# Minibinder variants against an Actinomycetes zinc finger DksA/TraR C4-type domain-containing protein

Target sequence: MRTGRAEVMPGMSDSSDDAAFSSAEREAIRERLAAERAETSARIAALNREFEAIVASHALVAVDDEHDPEGSSTAFERAHTAALLTQARDHLIALDEALERLDRGGYGRCAVCGEPIPAERLEARPTATTCVRCATAHPR

Starting binder: MSKETKKLVENFESKEELKEDLKEAVEYVEKNGLESVSEEFQPYYPLFKKSYAELEEALKREQ

Here is the predicted structure of the unmutated complex.
Amino acid sequence: MRTGRAEVMPGMSDSSDDAAFSSAEREAIRERLAAERAETSARIAALNREFEAIVASHALVAVDDEHDPEGSSTAFERAHTAALLTQARDHLIALDEALERLDRGGYGRCAVCGEPIPAERLEARPTATTCVRCATAHPR
Amino acid sequence: MSKETKKLVENFESKEELKEDLKEAVEYVEKNGLESVSEEFQPYYPLFKKSYAELEEALKREQ
């Protein structure tokens, strides 16, 4: 459970010559990204099981009982689960890329304009690669 | 096909399988209204409509 108001990145927007996170800050960020990566991996595994269960459940319902009209909606449940899988897999890639940037020294800088990404934005979206201005100008 | 549609297809055995699912999903929503499906699904409906159209065109070309 995260306390949302602890100052997470003191001095980030200070424009100090390195504009770098301290070693302690980098390790905390790495731990957070790794934890989210583990959670996302577990979610992907659970979604894969759900996808398979939807197929198995649909076959069972067809044999068991035709009173429930939910059988007619199985197709969008599969499509919805596939969309969630796509989203989770994309998030996993973004987490791996953020960890790579943390290691090589580019973490926290906007990929478009080069300015620091605001600390509040990184707190909410630790994988962010653009500042709010650049994200708004080029919606993905 | 868009990148988004290609990624969806990766979860299925074939483009045809996904197209049939998306056809049913789109037809269900068009008949019953978007409110008839879960709130988690609703934001994905524009993607499903787009992907269905892309798959239909792609498979037609292959025939």
């Amino acid at each position: 459970m995260r306390t949302g108001r602890a100052e997470v990145m003191p001095g980030m927007s200070d424009s100090s010559d390195d504009a770098a996170f301290s070693s302690a800050e980098r390790e905390a960020i790495r731990e957070r990204l790794a934890a989210e990566r583990a959670e996302t991996s577990a979610r992907i595994a659970a979604l894969n099981r759900e996808f398979e269960a939807i197929v198995a459940s649909h076959a069972l319902v067809a044999v068991d009982d035709e009173h429930d009209p939910e059988g007619s909606s199985t197709a969008f449940e599969r499509a919805h689960t596939a969309a969630l899988l796509t989203q989770a897999r994309d998030h996993l890639i973004a987490l791996d890329e953020a960890l790579e940037r943390l290691d090589r020294g580019g973490y926290g800088r906007c990929a478009v304009c080069g300015e620091p990404i605001p600390a509040e934005r990184l707190e909410a979206r630790p994988t962010a690669t653009t500042c709010v201005r650049c994200a708004t100008a080029h919606p993905r | 096909m868009s990148k988004e549609t290609k990624k969806l297809v990766e979860n299925f055995e074939s483009k045809e399988e996904l197209k049939e699912d998306l056809k049913e999903a789109v037809e269900y929503v068009e008949k019953n209204g978007l409110e008839s499906v879960s709130e988690e699904f609703q934001p994905y409906y524009p993607l499903f409509k787009k992907s269905y159209a892309e798959l239909e065109e792609a498979l037609k070309r292959e025939q």

All structures here were predicted, and the binding outcomes were computed from their interfaces rather than measured.

## Helix 1 beside target Phe51

Variant F12M brought a large loss in predicted affinity against the starting design. In the binder's first helix, Phe12 had rested against target Phe51, Arg78 and Ala82. With methionine, the binder could not be placed reliably on the target, which suggested that a flexible chain was a poor substitute for the flat ring.

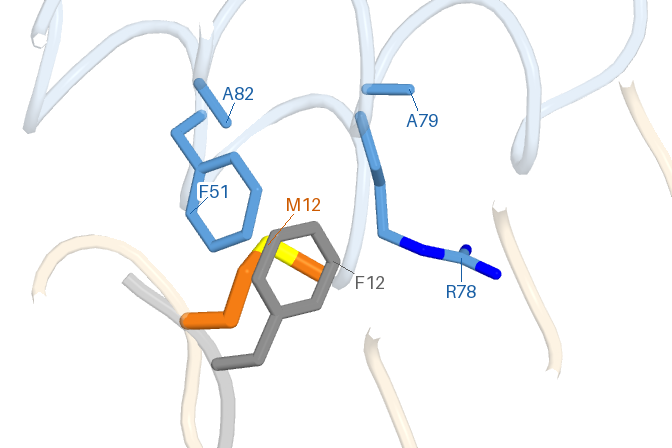
F12M, with the old side chain in gray, the new one in orange, and target Phe51, Arg78, Ala79 and Ala82 in blue. In every panel, a dashed line is a polar contact in that particular model; only those that persist from model to model count as bonds in the text.

With F12V, predicted binding deteriorated versus the starting design. This variant also lacked a dependable binding mode. Valine is hydrophobic but short, and probably could not span the target surface that the ring had covered.

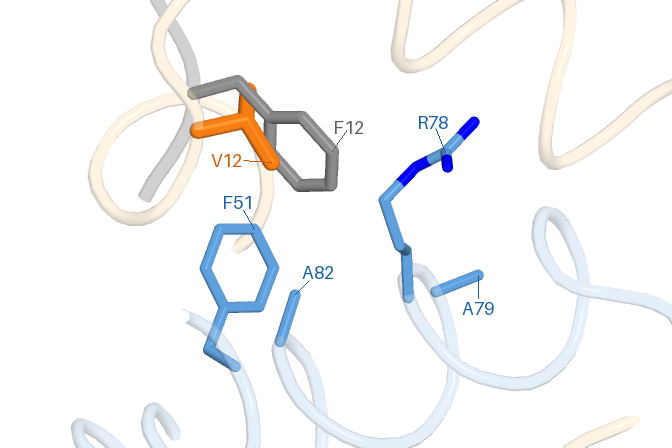
F12V beside target Phe51, Arg78, Ala79 and Ala82.

Consider F12Y, which greatly improved predicted binding and became the current lead. Tyrosine kept the ring against target Phe51 and added a hydrogen bond to the backbone of target Ala79, though packing on Arg78 and Ala82 dropped away. Elsewhere, binder Asn11 reached target Leu85, and binder Tyr28 reached target Pro69 and Ser72. The added hydroxyl likely gave a polar anchor to a ring that already fitted.

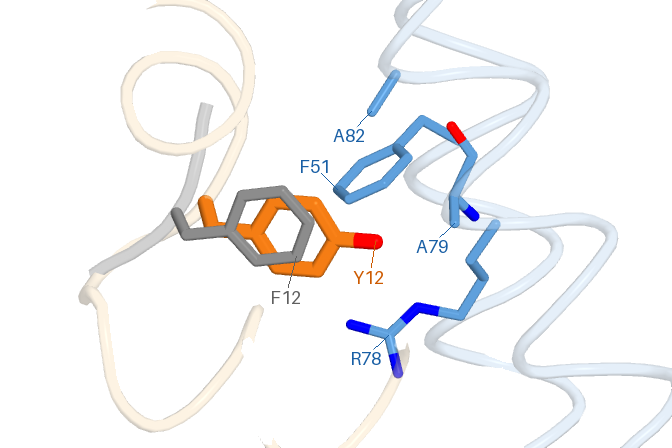
F12Y with target Phe51, Arg78, Ala79 and Ala82.

## Along the target helix from Ala75 to Asp90

The D21H variant's modelled grip was far looser than the current lead's. Binder Asp21, in helix 2, had touched target Ala75 and formed a salt bridge with target Arg78. Histidine gave no trustworthy complex, plausibly because a bulkier, mostly neutral ring could not replace that negative charge.

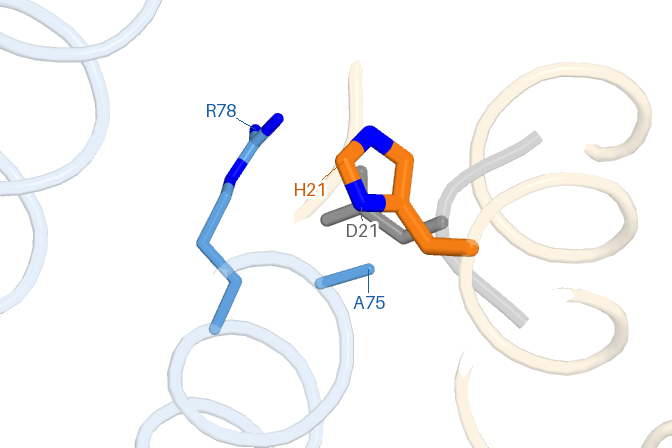
D21H near target Ala75 and Arg78.

Variant L8T showed a steep drop in predicted affinity. Leu8, in binder helix 1, had covered target Ala82 and Ala83, and with threonine the docking became uncertain. Alanines leave a low, nonpolar surface, which a short, polar side chain probably covered poorly.

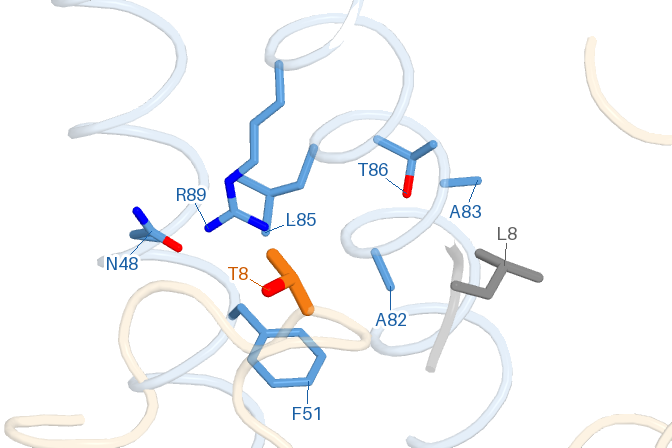
L8T laid onto the earlier design's pose, with target residues including Ala82, Ala83 and Thr86.

With F48L, predicted binding deteriorated sharply versus the current lead. From binder helix 3, Phe48 had lain across target Phe76, Ala79 and His80. Leucine yielded no reliable arrangement, so hydrophobicity without the ring's breadth seemed insufficient.

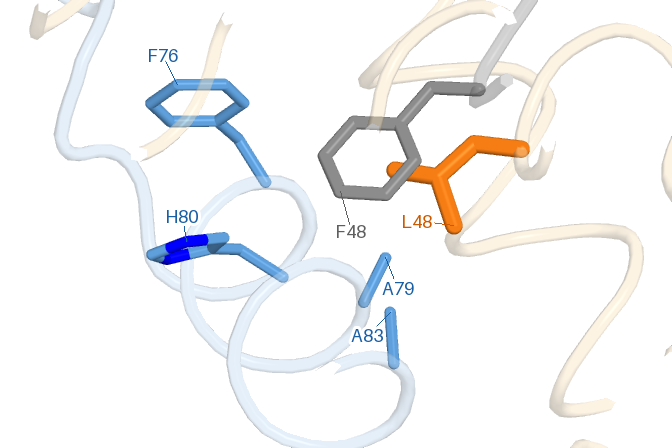
F48L facing target Phe76, Ala79, His80 and Ala83.

Consider K7E, which worsened predicted binding. Lys7, in binder helix 1, had made a salt bridge with target Asp90 and a backbone hydrogen bond with target Thr86. Glutamate still touched Thr86 but lost both bonds and set a negative charge near Asp90, presumably turning attraction into repulsion. Binder Tyr28 also parted from target Pro69.

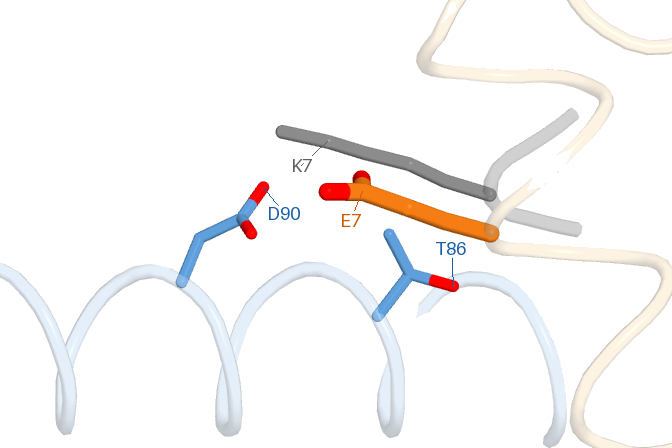
K7E beside target Thr86 and Asp90.

The N11L variant's predicted hold was much looser than before. Asn11, in binder helix 1, had packed on target Ala82 and Leu85 and hydrogen-bonded to target Thr86, Arg89 and the Ala82 backbone. Leucine's side chain cannot make such bonds, but without a dependable complex it was unclear whether lost polarity or awkward shape was responsible.

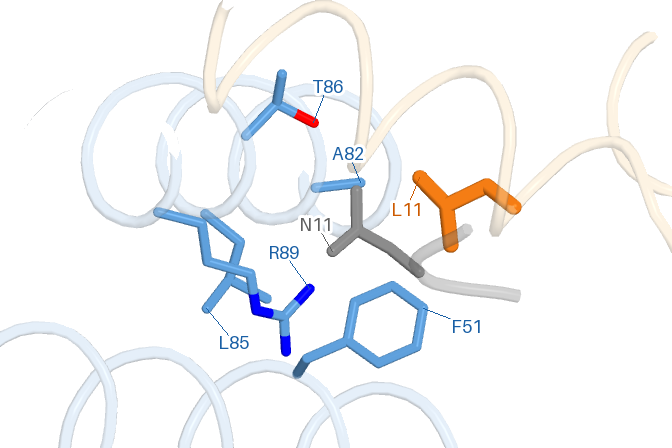
N11L laid onto the earlier design's pose, with target Phe51, Ala82, Leu85, Thr86 and Arg89.

Variant F48A led to a large predicted affinity loss. Where binder Phe48 had met target Phe76, Ala79 and His80, alanine made no consistent contact. Together with the leucine result, this pointed to a need for a large ring here.

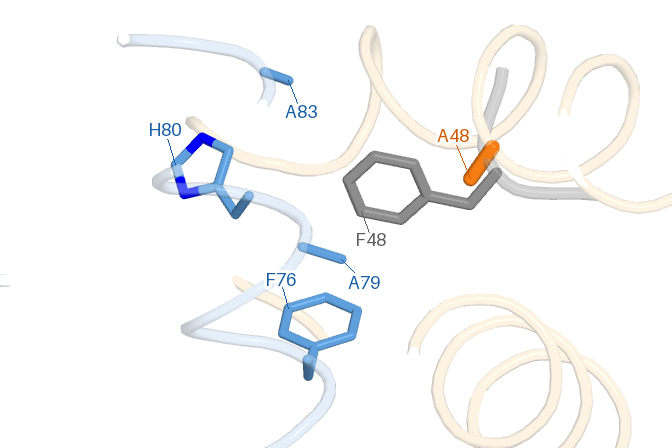
F48A with target Phe76, Ala79, His80 and Ala83.

With Y12W, modelled binding fell far below the current lead's. Binder Tyr12 had paired packing on target Phe51 with a hydrogen bond to target Ala79, whereas tryptophan left the binder's placement unresolved. Its double ring lacks the hydroxyl and may have been too bulky for the site.

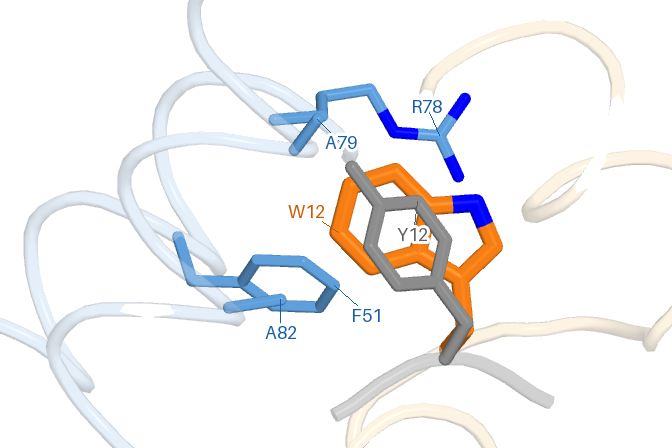
Y12W among target Phe51, Arg78, Ala79 and Ala82.

## The binder loop and helix 1

Consider F41Q, which improved predicted binding and joined F12Y in the current lead. In the binder loop before helix 3, Phe41 had touched target Phe76, Glu77 and His80, and glutamine retained Phe76 and His80. Binder Tyr28 traded target Pro69 for Ser73, while binder Glu24 left target Ala75. A polar amide may have suited the neighborhood of Glu77 better, but the contacts did not clearly explain the gain.

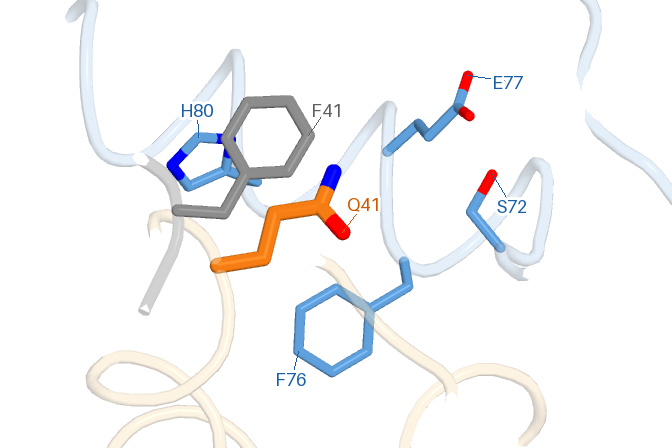
F41Q near target Ser72, Phe76, Glu77 and His80.

The N11V variant's predicted grip was tighter than before, and the edit was carried forward with the other two. Valine gave up the hydrogen bonds of binder Asn11, stayed against target Ala82 and Leu85, and added target Phe51. Binder Tyr12 gained contact with Ala82, although binder Lys7 lost its backbone hydrogen bond with target Thr86. Compact nonpolar packing apparently outweighed the lost bonds, implying that leucine's trouble here had been size or shape.

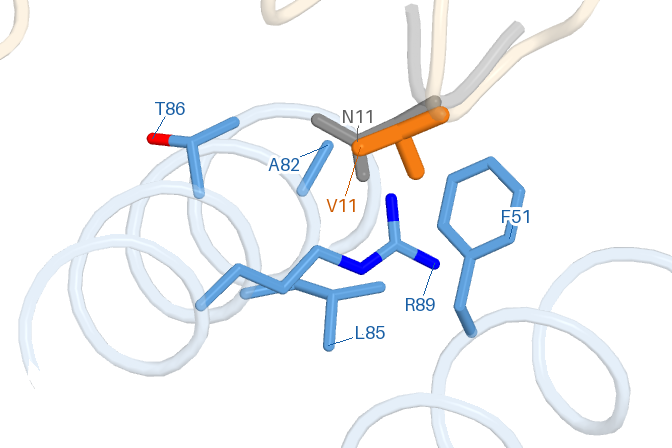
N11V beside target Phe51, Ala82, Leu85, Thr86 and Arg89.

## Helices 2 and 3 and their connecting loop

Variant L22W produced a large loss in predicted affinity. Leu22, in binder helix 2, had only grazed target Ala79. Tryptophan pressed against it, but the hydrogen bond from binder Tyr12 to that same alanine disappeared. The extra bulk probably disturbed an interaction worth more than the one it added.

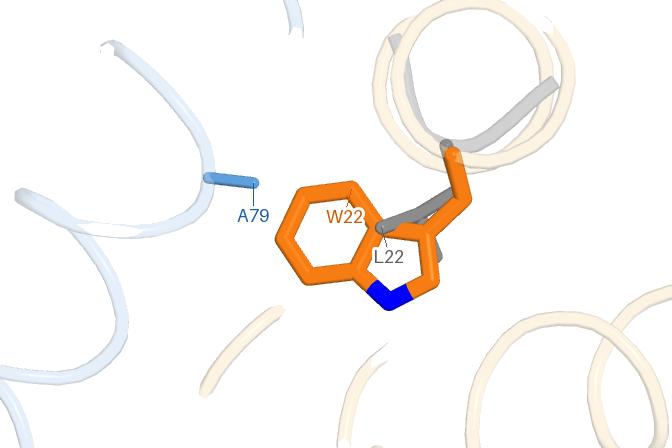
L22W next to target Ala79.

With Y44I, predicted binding held steady versus the current lead, which was retained. Tyr44, in binder helix 3, had contacted target His80 and Ala83 and hydrogen-bonded to target Gln87. Isoleucine kept the first two and exchanged Gln87 for target Phe76. Binder Tyr12 also gained packing on target Ala79, while binder Glu40 left His80. The new packing may have offset the losses.

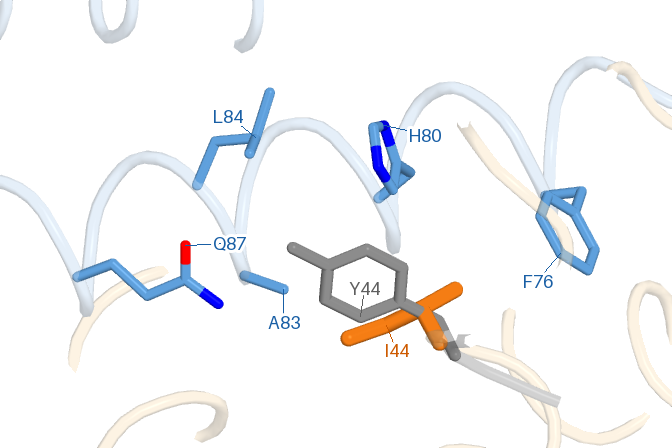
Y44I with target Phe76, His80, Ala83, Leu84 and Gln87.

Consider V37R, which left predicted binding about the same and was not kept. At this binder loop position, arginine preserved valine's contact with target Phe76 and added a salt bridge to target Glu77. The cost of ordering and desolvating a long, charged side chain may have cancelled the benefit.

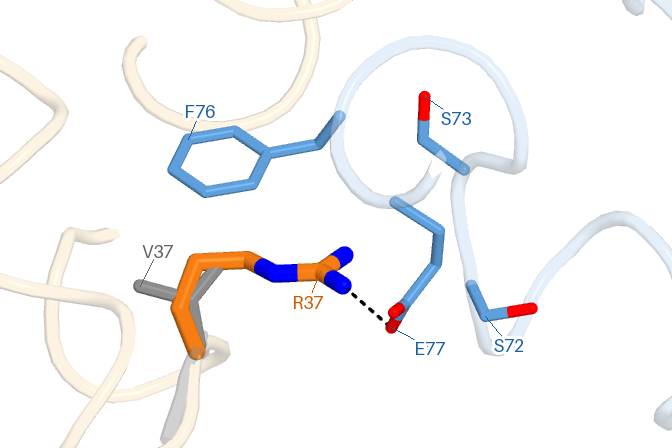
V37R near target Ser72, Ser73, Phe76 and Glu77.

The A58E variant's modelled hold was neither tighter nor looser, so the current lead stood. Neither alanine nor glutamate at this site in binder helix 3 consistently reached the target. A hydrogen bond appeared elsewhere, between binder Glu24 and target Ser57, without evident benefit.

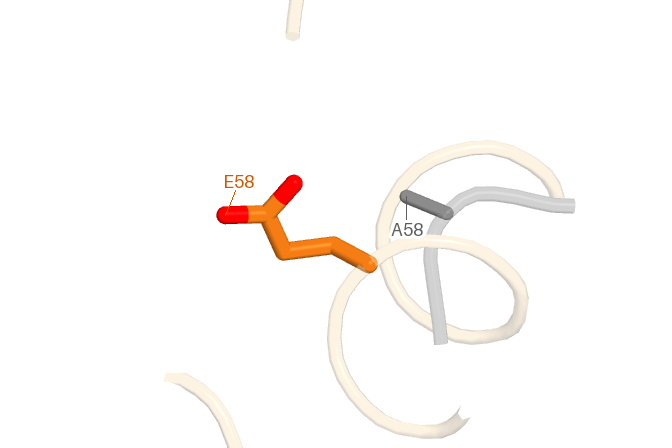
A58E, with no target residue close enough to be drawn.

Variant Y28N came out about level in predicted affinity and was not adopted. In binder helix 2, asparagine touched target Ser72 as tyrosine had, and binder Glu24 now met that serine too. The large ring therefore seemed dispensable.

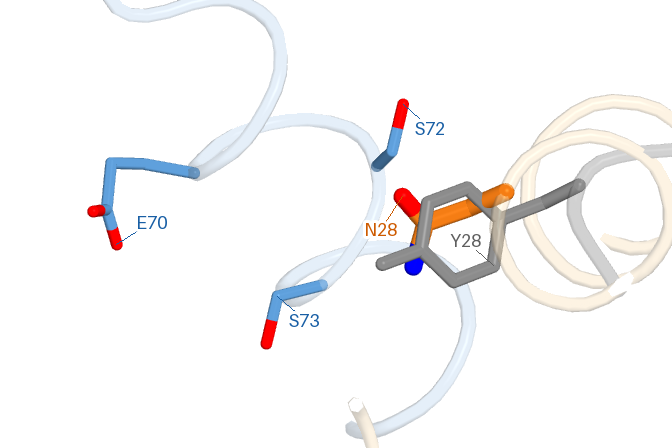
Y28N beside target Glu70, Ser72 and Ser73.

## The whole interface

The best design combined N11V, F12Y and F41Q. It was predicted to bind far better than the start, and its interface was modelled with confidence.

Final binder: MSKETKKLVEVYESKEELKEDLKEAVEYVEKNGLESVSEEQQPYYPLFKKSYAELEEALKREQ

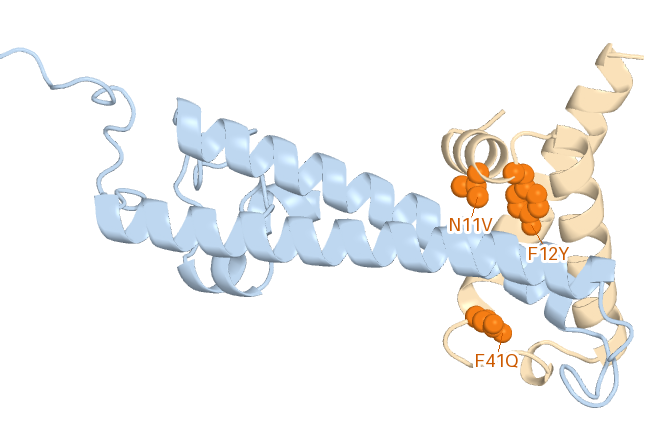
The final complex, with the target in pale blue, the binder in pale orange, and side chains that differ from the start as orange spheres.

The predictions favored a binder that covered the target helix from Ala75 to Asp90 with closely sized nonpolar side chains. Binder Leu8 lay over target Ala82 and Ala83, a compact Val11 met target Phe51 and Leu85, and the ring of binder Phe48 spanned target Phe76, Ala79 and His80. At binder position 12, tyrosine fared best, offering both a ring for target Phe51 and a hydrogen bond to the target Ala79 backbone. Complementary charges flanked this patch, with binder Asp21 facing target Arg78 and binder Lys7 facing target Asp90. In the binder loop, glutamine was preferred to phenylalanine at 41, while binder positions 28, 37, 44 and 58 each tolerated the one alternative tried.

The binder edits to avoid, by these predictions, were those that removed the ring at 12 or 48, put tryptophan at 12 or 22, placed leucine at 11, made position 8 short and polar, or broke the charge pairs at 7 and 21.